# Changing a nanobody against a HEPN domain-containing protein

An arginine projects from a helix of the target, a bacterial HEPN domain-containing protein, close to a second arginine and a polar loop. This patch and the neighboring helical surface form the site for a nanobody (VHH) binder. Nothing here rests on measurement: every structure and every outcome is a prediction.

Target sequence: MALTPEQKELAKHRFERAKTTLNEAIDEVSRRNFRLAVNRAYYSVFYAMRAFLATVNKDSSKHSGVMSLFNQHFIKTGIVSEISFKSVQALMDLRHEGDYQDFAKITEEEAKGAVETAKIVITMLKETFEKIKES

Starting nanobody: ELQLVESGGGLVQAGGSLTVSCAASGSISGLYLMGWSRQAPGKERELVAEIYREGITYYADTVKGRFTISRDNAKNTLYLQMNSLKPEDTAMYYCAASEDDGGVVDEFPYWGQGTQVTVSG

Predicted complex (target, then binder):
């Protein structure tokens, strides 16, 4: 089933936001803003997942709902076979620690690891996304 | 601190139309994302529609083709035009907004108190 123009526009908007947000994460590592870098790394992947969900007109008001829908529609179906759900979950957990624990410190190595994970995920998703958007 | 106030709710017959509005206490031109959610008694709040600053929209499947979200930056007002209303659309409708990409609507910093829409028949 072909995507509607509206689905394509929303999906494209969200994926461009994912790429921009990844660049923000990279920049924040270089500025030594490690908590913010982890936050931006997580959201880059999150927006990429929402871009995929737009192609099937799904969304959720909650982070866990977005992750569950992504798993249901793209991971369990085999459309996106290379994403480790555990890696995405680990990134979500690290973002949660950085955002909500006043005394928790995000190390440089943790921030660099989060950004590298996000880069790998975005790269893997990009080709699949273009095929879905064009179908 | 931006305040949002919904209005325009009421009782409407099935098949009818209604517009709800969300007036902001300040400028909405810089708000990245605005949207409508709804909650029926005893049910979870669900996302209805979103509109980005650039005018790009999202609609839940349950309302797509019947509802239209719009924002009027000159009047600092968000609208939801609801056509072909069904009893299932009965809910408290909430306006929410964020200055940035905030993630998901439940985490938006600005919320109205809601306006009740009741669809009979």
């Amino acid at each position: 089933m072909a995507l509607t123009p509206e689905q394509k526009e929303l999906a494209k908007h969200r994926f461009e936001r994912a790429k921009t947000t990844l660049n923000e994460a990279i920049d924040e590592v270089s500025r030594r803003n490690f908590r913010l870098a982890v936050n931006r790394a997580y959201y880059s992947v999150f927006y990429a997942m929402r871009a995929f969900l737009a192609t099937v007109n799904k969304d959720s008001s909650k982070h866990s709902g977005v992750m569950s829908l992504f798993n249901q529609h793209f991971i369990k179906t085999g459309i996106v076979s290379e994403i480790s759900f555990k890696s995405v979950q680990a990134l979500m957990d690290l973002r949660h620690e950085g955002d909500y624990q006043d005394f928790a410190k995000i190390t440089e190595e943790e921030a660099k690891g989060a950004v590298e994970t996000a880069k790998i995920v975005i790269t893997m998703l990009k080709e699949t996304f273009e095929k879905i958007k064009e179908s | 601190e931006l305040q949002l106030v919904e209005s325009g709710g009421g009782l409407v017959q099935a098949g009818g139309s209604l517009t709800v509005s969300c007036a902001a206490s300040g400028s909405i031109s810089g708000l990245y994302l605005m949207g409508w959610s709804r909650q029926a008694p005893g049910k979870e709040r669900e996302l209805v529609a979103e509109i980005y600053r650039e005018g790009i929209t999202y609609y839940a499947d349950t309302v797509k083709g019947r509802f239209t979200i719009s924002r009027d930056n000159a009047k600092n007002t968000l609208y939801l035009q609801m056509n072909s209303l069904k009893p299932e659309d009965t809910a408290m409708y909430y306006c929410a907004a964020s200055e940035d990409d905030g993630g998901v609507v439940d985490e938006f910093p600005y919320w109205g108190q809601g306006t009740q829409v009741t669809v009979s028949g």

Residues are numbered sequentially along each chain, not by an antibody scheme. Each step is made from, and compared with, the best design so far, called the reference.

1. Binder I56, in CDR2, rests against target E9, L10 and H13, while binder D106, in CDR3, hydrogen-bonds to target S61, including backbone to backbone. Would I56T with D106G tighten or loosen the grip on the target? Loosen it greatly, the prediction says. No reliable binding arrangement emerges. Threonine offers less nonpolar surface and glycine makes a loop floppier, so either change could be responsible. The starting design remains the reference.

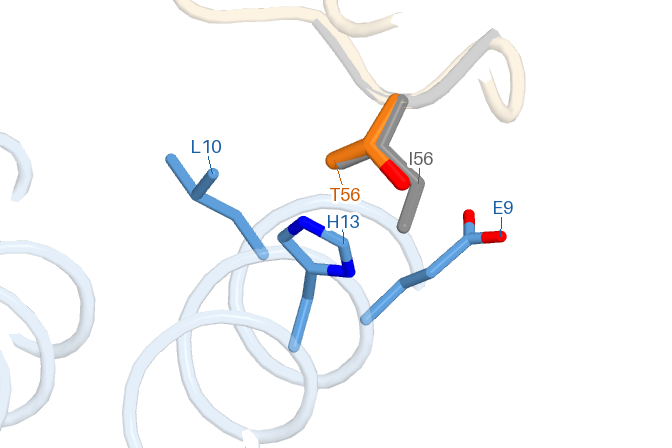
I56T laid onto the earlier design's pose, with the old side chain gray, the new one orange, and target E9, L10 and H13 blue. Only one of the repeated predictions is pictured each time, with dashes for its possible hydrogen bonds; the text goes by what most predictions agree on, which may be fewer bonds.

2. Binder E50, in CDR2, forms salt bridges with target R14 and R50, although it lies near the like charge of target D59. Is E50G a better binder, a worse binder, or equivalent? A far worse binder, as modelled. The nanobody cannot be placed with confidence, and the change is dropped. Pairing with the arginines probably outweighs any repulsion from the aspartate.

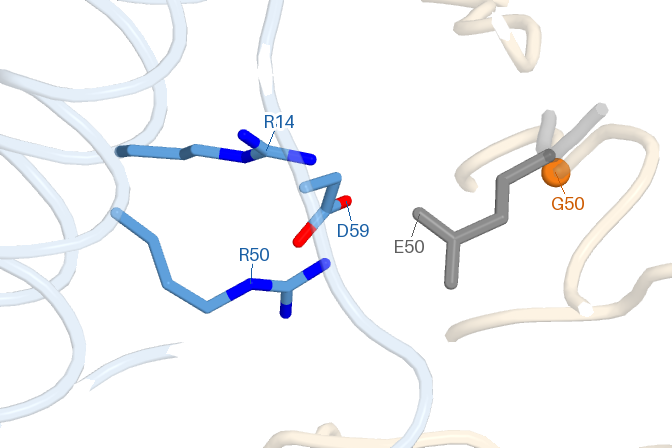
E50G beside target R14, R50 and D59.

3. Binder G30, in CDR1, has no lasting contact with the target. In which direction does G30S push binding? Nowhere; predicted binding stays about level. Serine makes no lasting contact either, which likely explains the indifference. The reference keeps glycine.

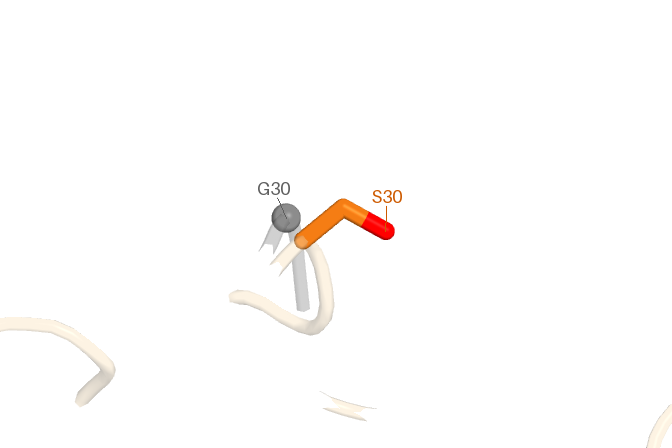
G30S, with no target residue near enough to draw.

4. Binder E107, in CDR3, hydrogen-bonds to target Y43 and H63. Would E107D tighten or loosen the modelled grip? Neither, likely. The shorter aspartate keeps the bond to H63 and loses the one to Y43, suggesting that the latter is dispensable. The reference keeps glutamate.

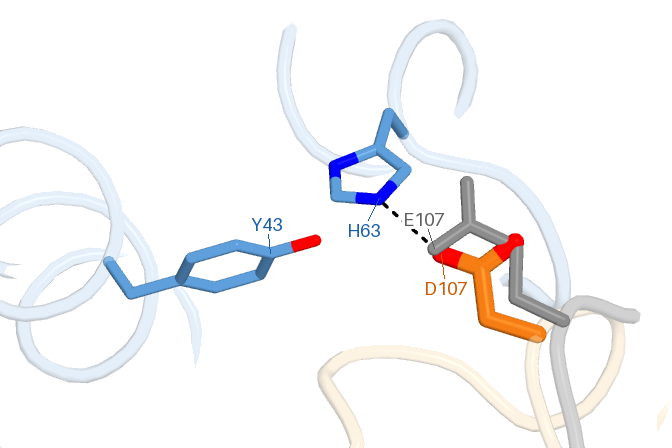
E107D beside target Y43 and H63.

5. Binder E50 pairs with target R14 and R50, and the backbone of binder G103, in CDR3, hydrogen-bonds to that same R50. Evaluate E50Y with G103W: better, worse, or equivalent? A worse binder, by prediction. Its placement on the target is uncertain, and neither change is kept. Losing the acid is a plausible cause, as in step 2, but the bulky tryptophan's effect cannot be separated out.

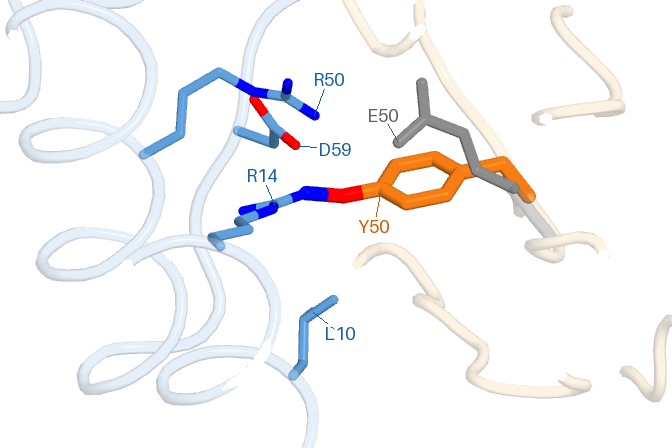
E50Y among target L10, R14, R50 and D59.

6. Binder V105, in CDR3, lies against target S61. In which direction does V105M push binding? Upward, in the computed comparison. Methionine only grazes S61, while neighboring binder D106 gains a salt bridge with target K62. The benefit may be indirect, with an unbranched side chain letting the loop settle differently. V105M enters the reference.

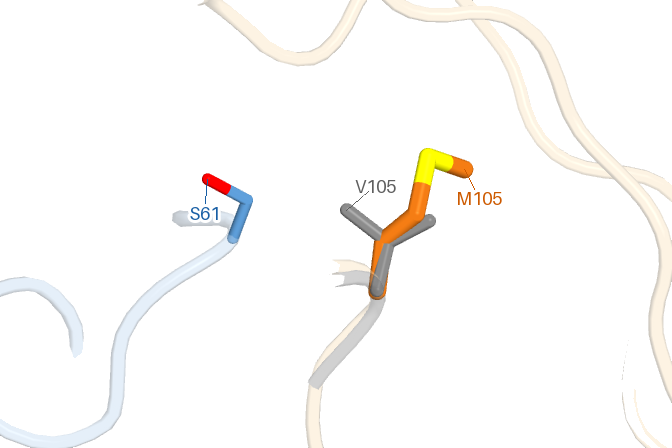
V105M beside target S61.

7. Binder Y52, in CDR2, sits against target L10 and H13 and hydrogen-bonds to target R14. Would Y52V tighten or loosen the grip? It is predicted to loosen it. Valine retains only the contact with H13, apparently lacking both the reach and the polar tip that suit this helix face. Tyrosine stays.

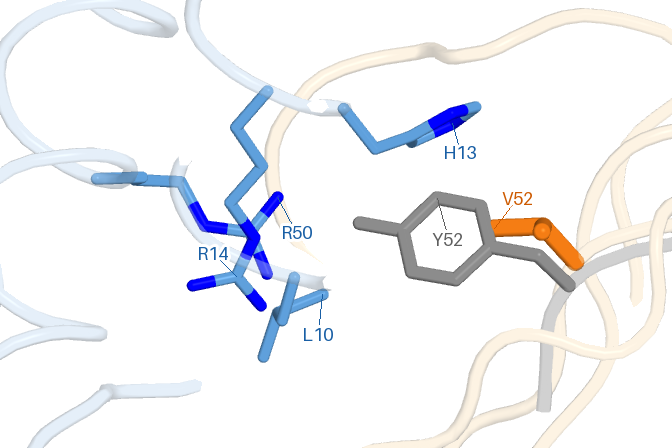
Y52V with target L10, H13, R14 and R50.

8. In CDR3, binder D101 now leans on target R17 and Y47, and binder G102 just brushes target Y43. Does D101Y with G102L make a better, worse or equivalent binder? An equivalent one, as modelled. The tyrosine meets R17 and its backbone hydrogen-bonds to Y47, while the leucine lies against target R40 and Y43. The contacts do not explain why this added packing brings no gain. Neither change is carried forward.

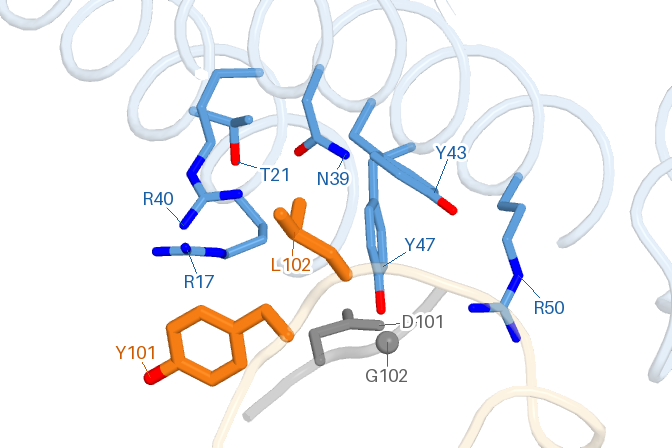
D101Y and G102L amid target residues including R17, R40, Y43 and Y47.

9. Binder D101 again starts out against target R17 and Y47. In which direction does D101E push binding? Nowhere much, by prediction. The longer acid forms salt bridges with target R17 and R50 and still touches Y47. The cost of stripping water from these charges may offset their attraction. The reference is unchanged.

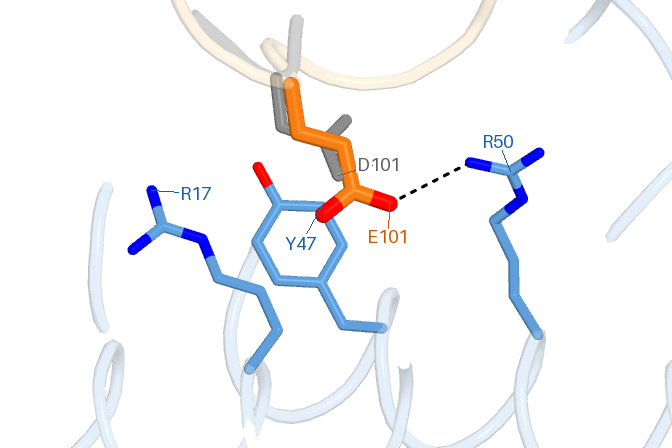
D101E with target R17, Y47 and R50.

10. Binder Y52 contacts target L10 and H13 and hydrogen-bonds to target R14. Would Y52F, which removes only the hydroxyl, tighten or loosen the grip? Loosen it, in the model. The ring keeps its packing, but the bond to R14 is gone, and a new salt bridge from binder E44 to target K62 does not make up the difference. Together with step 7, this suggests that the hydroxyl matters. Tyrosine is retained.

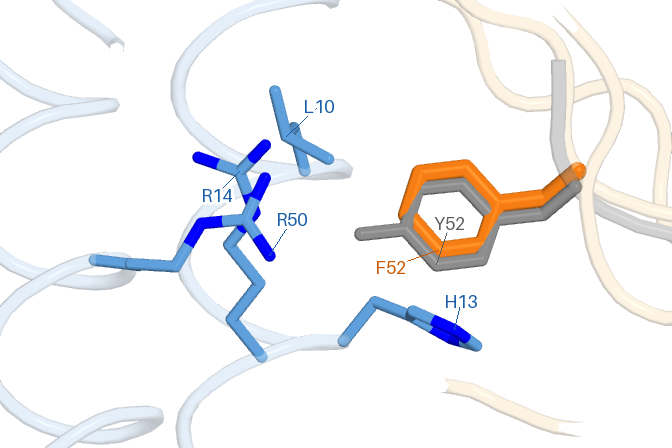
Y52F with target L10, H13, R14 and R50.

11. Binder Y58, in CDR2, lies across target L10 and the target loop residues N57, K58 and D59. Evaluate Y58K: better binder, worse binder, or equivalent? A far worse binder is predicted. No dependable complex emerges, and the change is discarded. Lysine probably cannot replace the broad ring between helix and loop, and it brings positive charge near an already basic patch.

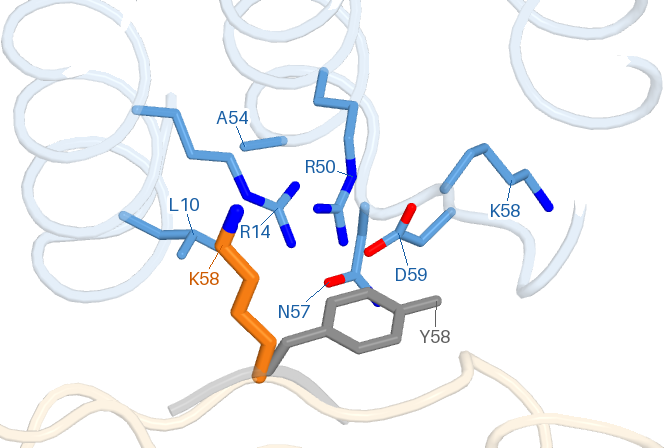
Y58K laid onto the earlier design's pose, with target residues including L10, N57, K58 and D59.

12. Binder G103 hydrogen-bonds through its backbone to target R50. In which direction does G103K push binding? Upward, as computed. Lysine keeps that bond and adds no contact of its own. Elsewhere, binder M105 settles against target S61, while binder Y32 loses a hydrogen bond to target H13 and binder D106 loses its salt bridge with target K62. These contacts do not clearly explain the gain, though replacing glycine may steady the loop. G103K joins V105M in the reference.

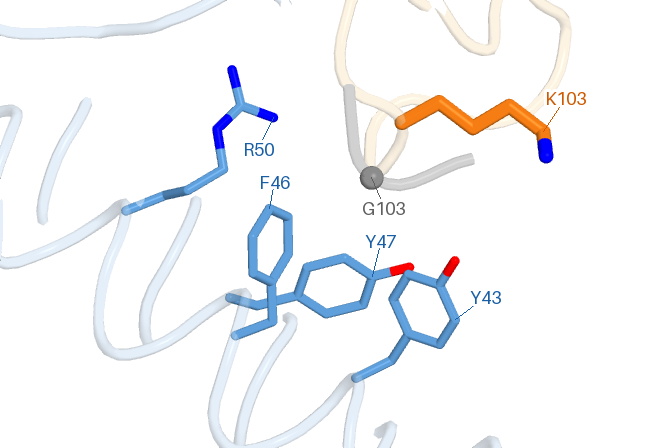
G103K with target Y43, F46, Y47 and R50.

13. Binder Y52 engages target L10, H13 and R14, while binder D106 hydrogen-bonds to target S61 and touches target K62. Would Y52H with D106R tighten or loosen the grip? It is expected to loosen it sharply. The variant finds no trustworthy position and is set aside. Histidine may fall short of R14, and arginine may be repelled by K62, but their shares of the loss are unknown.

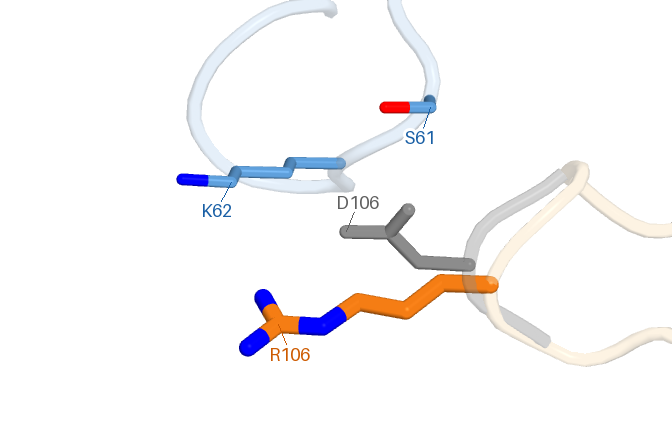
D106R beside target S61 and K62.

14. Binder F108, in CDR3, makes no persistent contact with the target. Is F108W better, worse, or equivalent? A worse binder, by prediction. Tryptophan also stays off the target, yet binder E107 loses its hydrogen bond to target Y43 and its packing against target H63. Binder Y58, D101 and D106 gain interactions with target D59, R17 and K62, respectively. The larger ring may shift CDR3 unfavorably, although these mixed contacts leave the cause open. Phenylalanine stays.

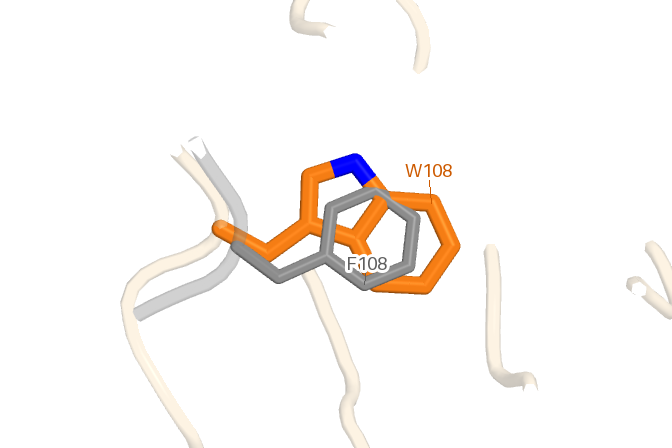
F108W, with no target residue near enough to draw.

15. Binder Y32, in CDR1, now has no stable target contact, while binder D101 hydrogen-bonds to target H13 and forms a salt bridge with target R17. In which direction does Y32G with D101E push binding? Upward, the prediction says. Glycine likewise makes no stable contact, and the glutamate bonds to and rests against H13 without the bridge to R17. D101E alone makes little difference on the earlier reference in step 9, and Y32G is never tried alone, so neither can take the credit. Removing the ring might give CDR3 room to adjust. Both changes enter the reference.

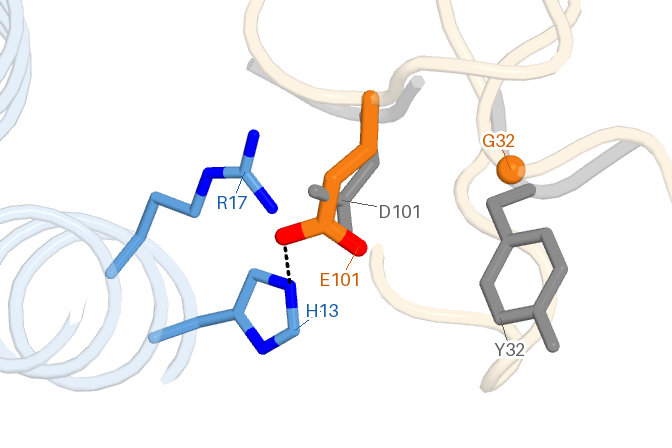
D101E and Y32G with target H13 and R17.

The best design overall carries Y32G, D101E, G103K and V105M. It is predicted to bind far better than the start, and its interface is modelled with confidence.

Final nanobody: ELQLVESGGGLVQAGGSLTVSCAASGSISGLGLMGWSRQAPGKERELVAEIYREGITYYADTVKGRFTISRDNAKNTLYLQMNSLKPEDTAMYYCAASEDEGKVMDEFPYWGQGTQVTVSG

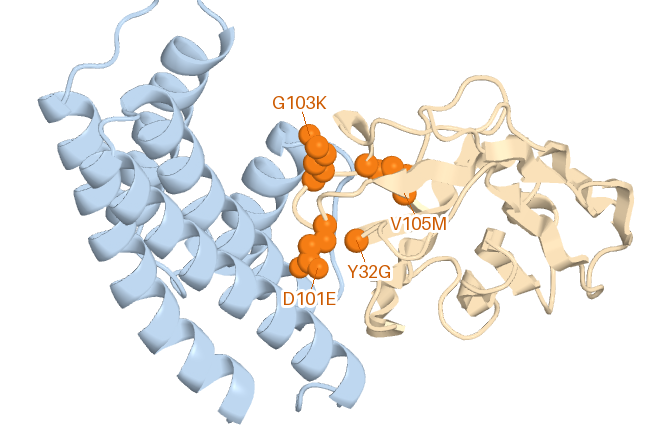
The whole final complex, with the target pale blue, the binder pale orange, and side chains that differ from the start as orange spheres.

Against this target, the predictions favor keeping the CDR2 core of the interface. That means an acid at binder position 50 facing target R50, a tyrosine at 52 whose ring covers target L10 and H13 while its hydroxyl reaches target R14, and a tyrosine at 58 spanning helix and loop. Binder I56 adds nonpolar contact with the helix, though its importance is not tested alone.

In CDR3, the favored design runs binder V104, M105 and D106 along the target loop at S61 and K62, with methionine preferred over valine at 105. Lysine is preferred over glycine at binder 103, where the backbone holds target R50. Either acid at binder 107 can reach target H63. Binder 101 is fairly tolerant, and the best design combines glutamate there with glycine at 32.

The predictions argue against removing the acid at binder 50, taking the hydroxyl from 52, putting lysine at 58, or enlarging 108 to tryptophan. Replacing binder D106 also calls for caution, since both paired changes that do so fare far worse. Extra packing or salt bridges alone do not assure better predicted binding.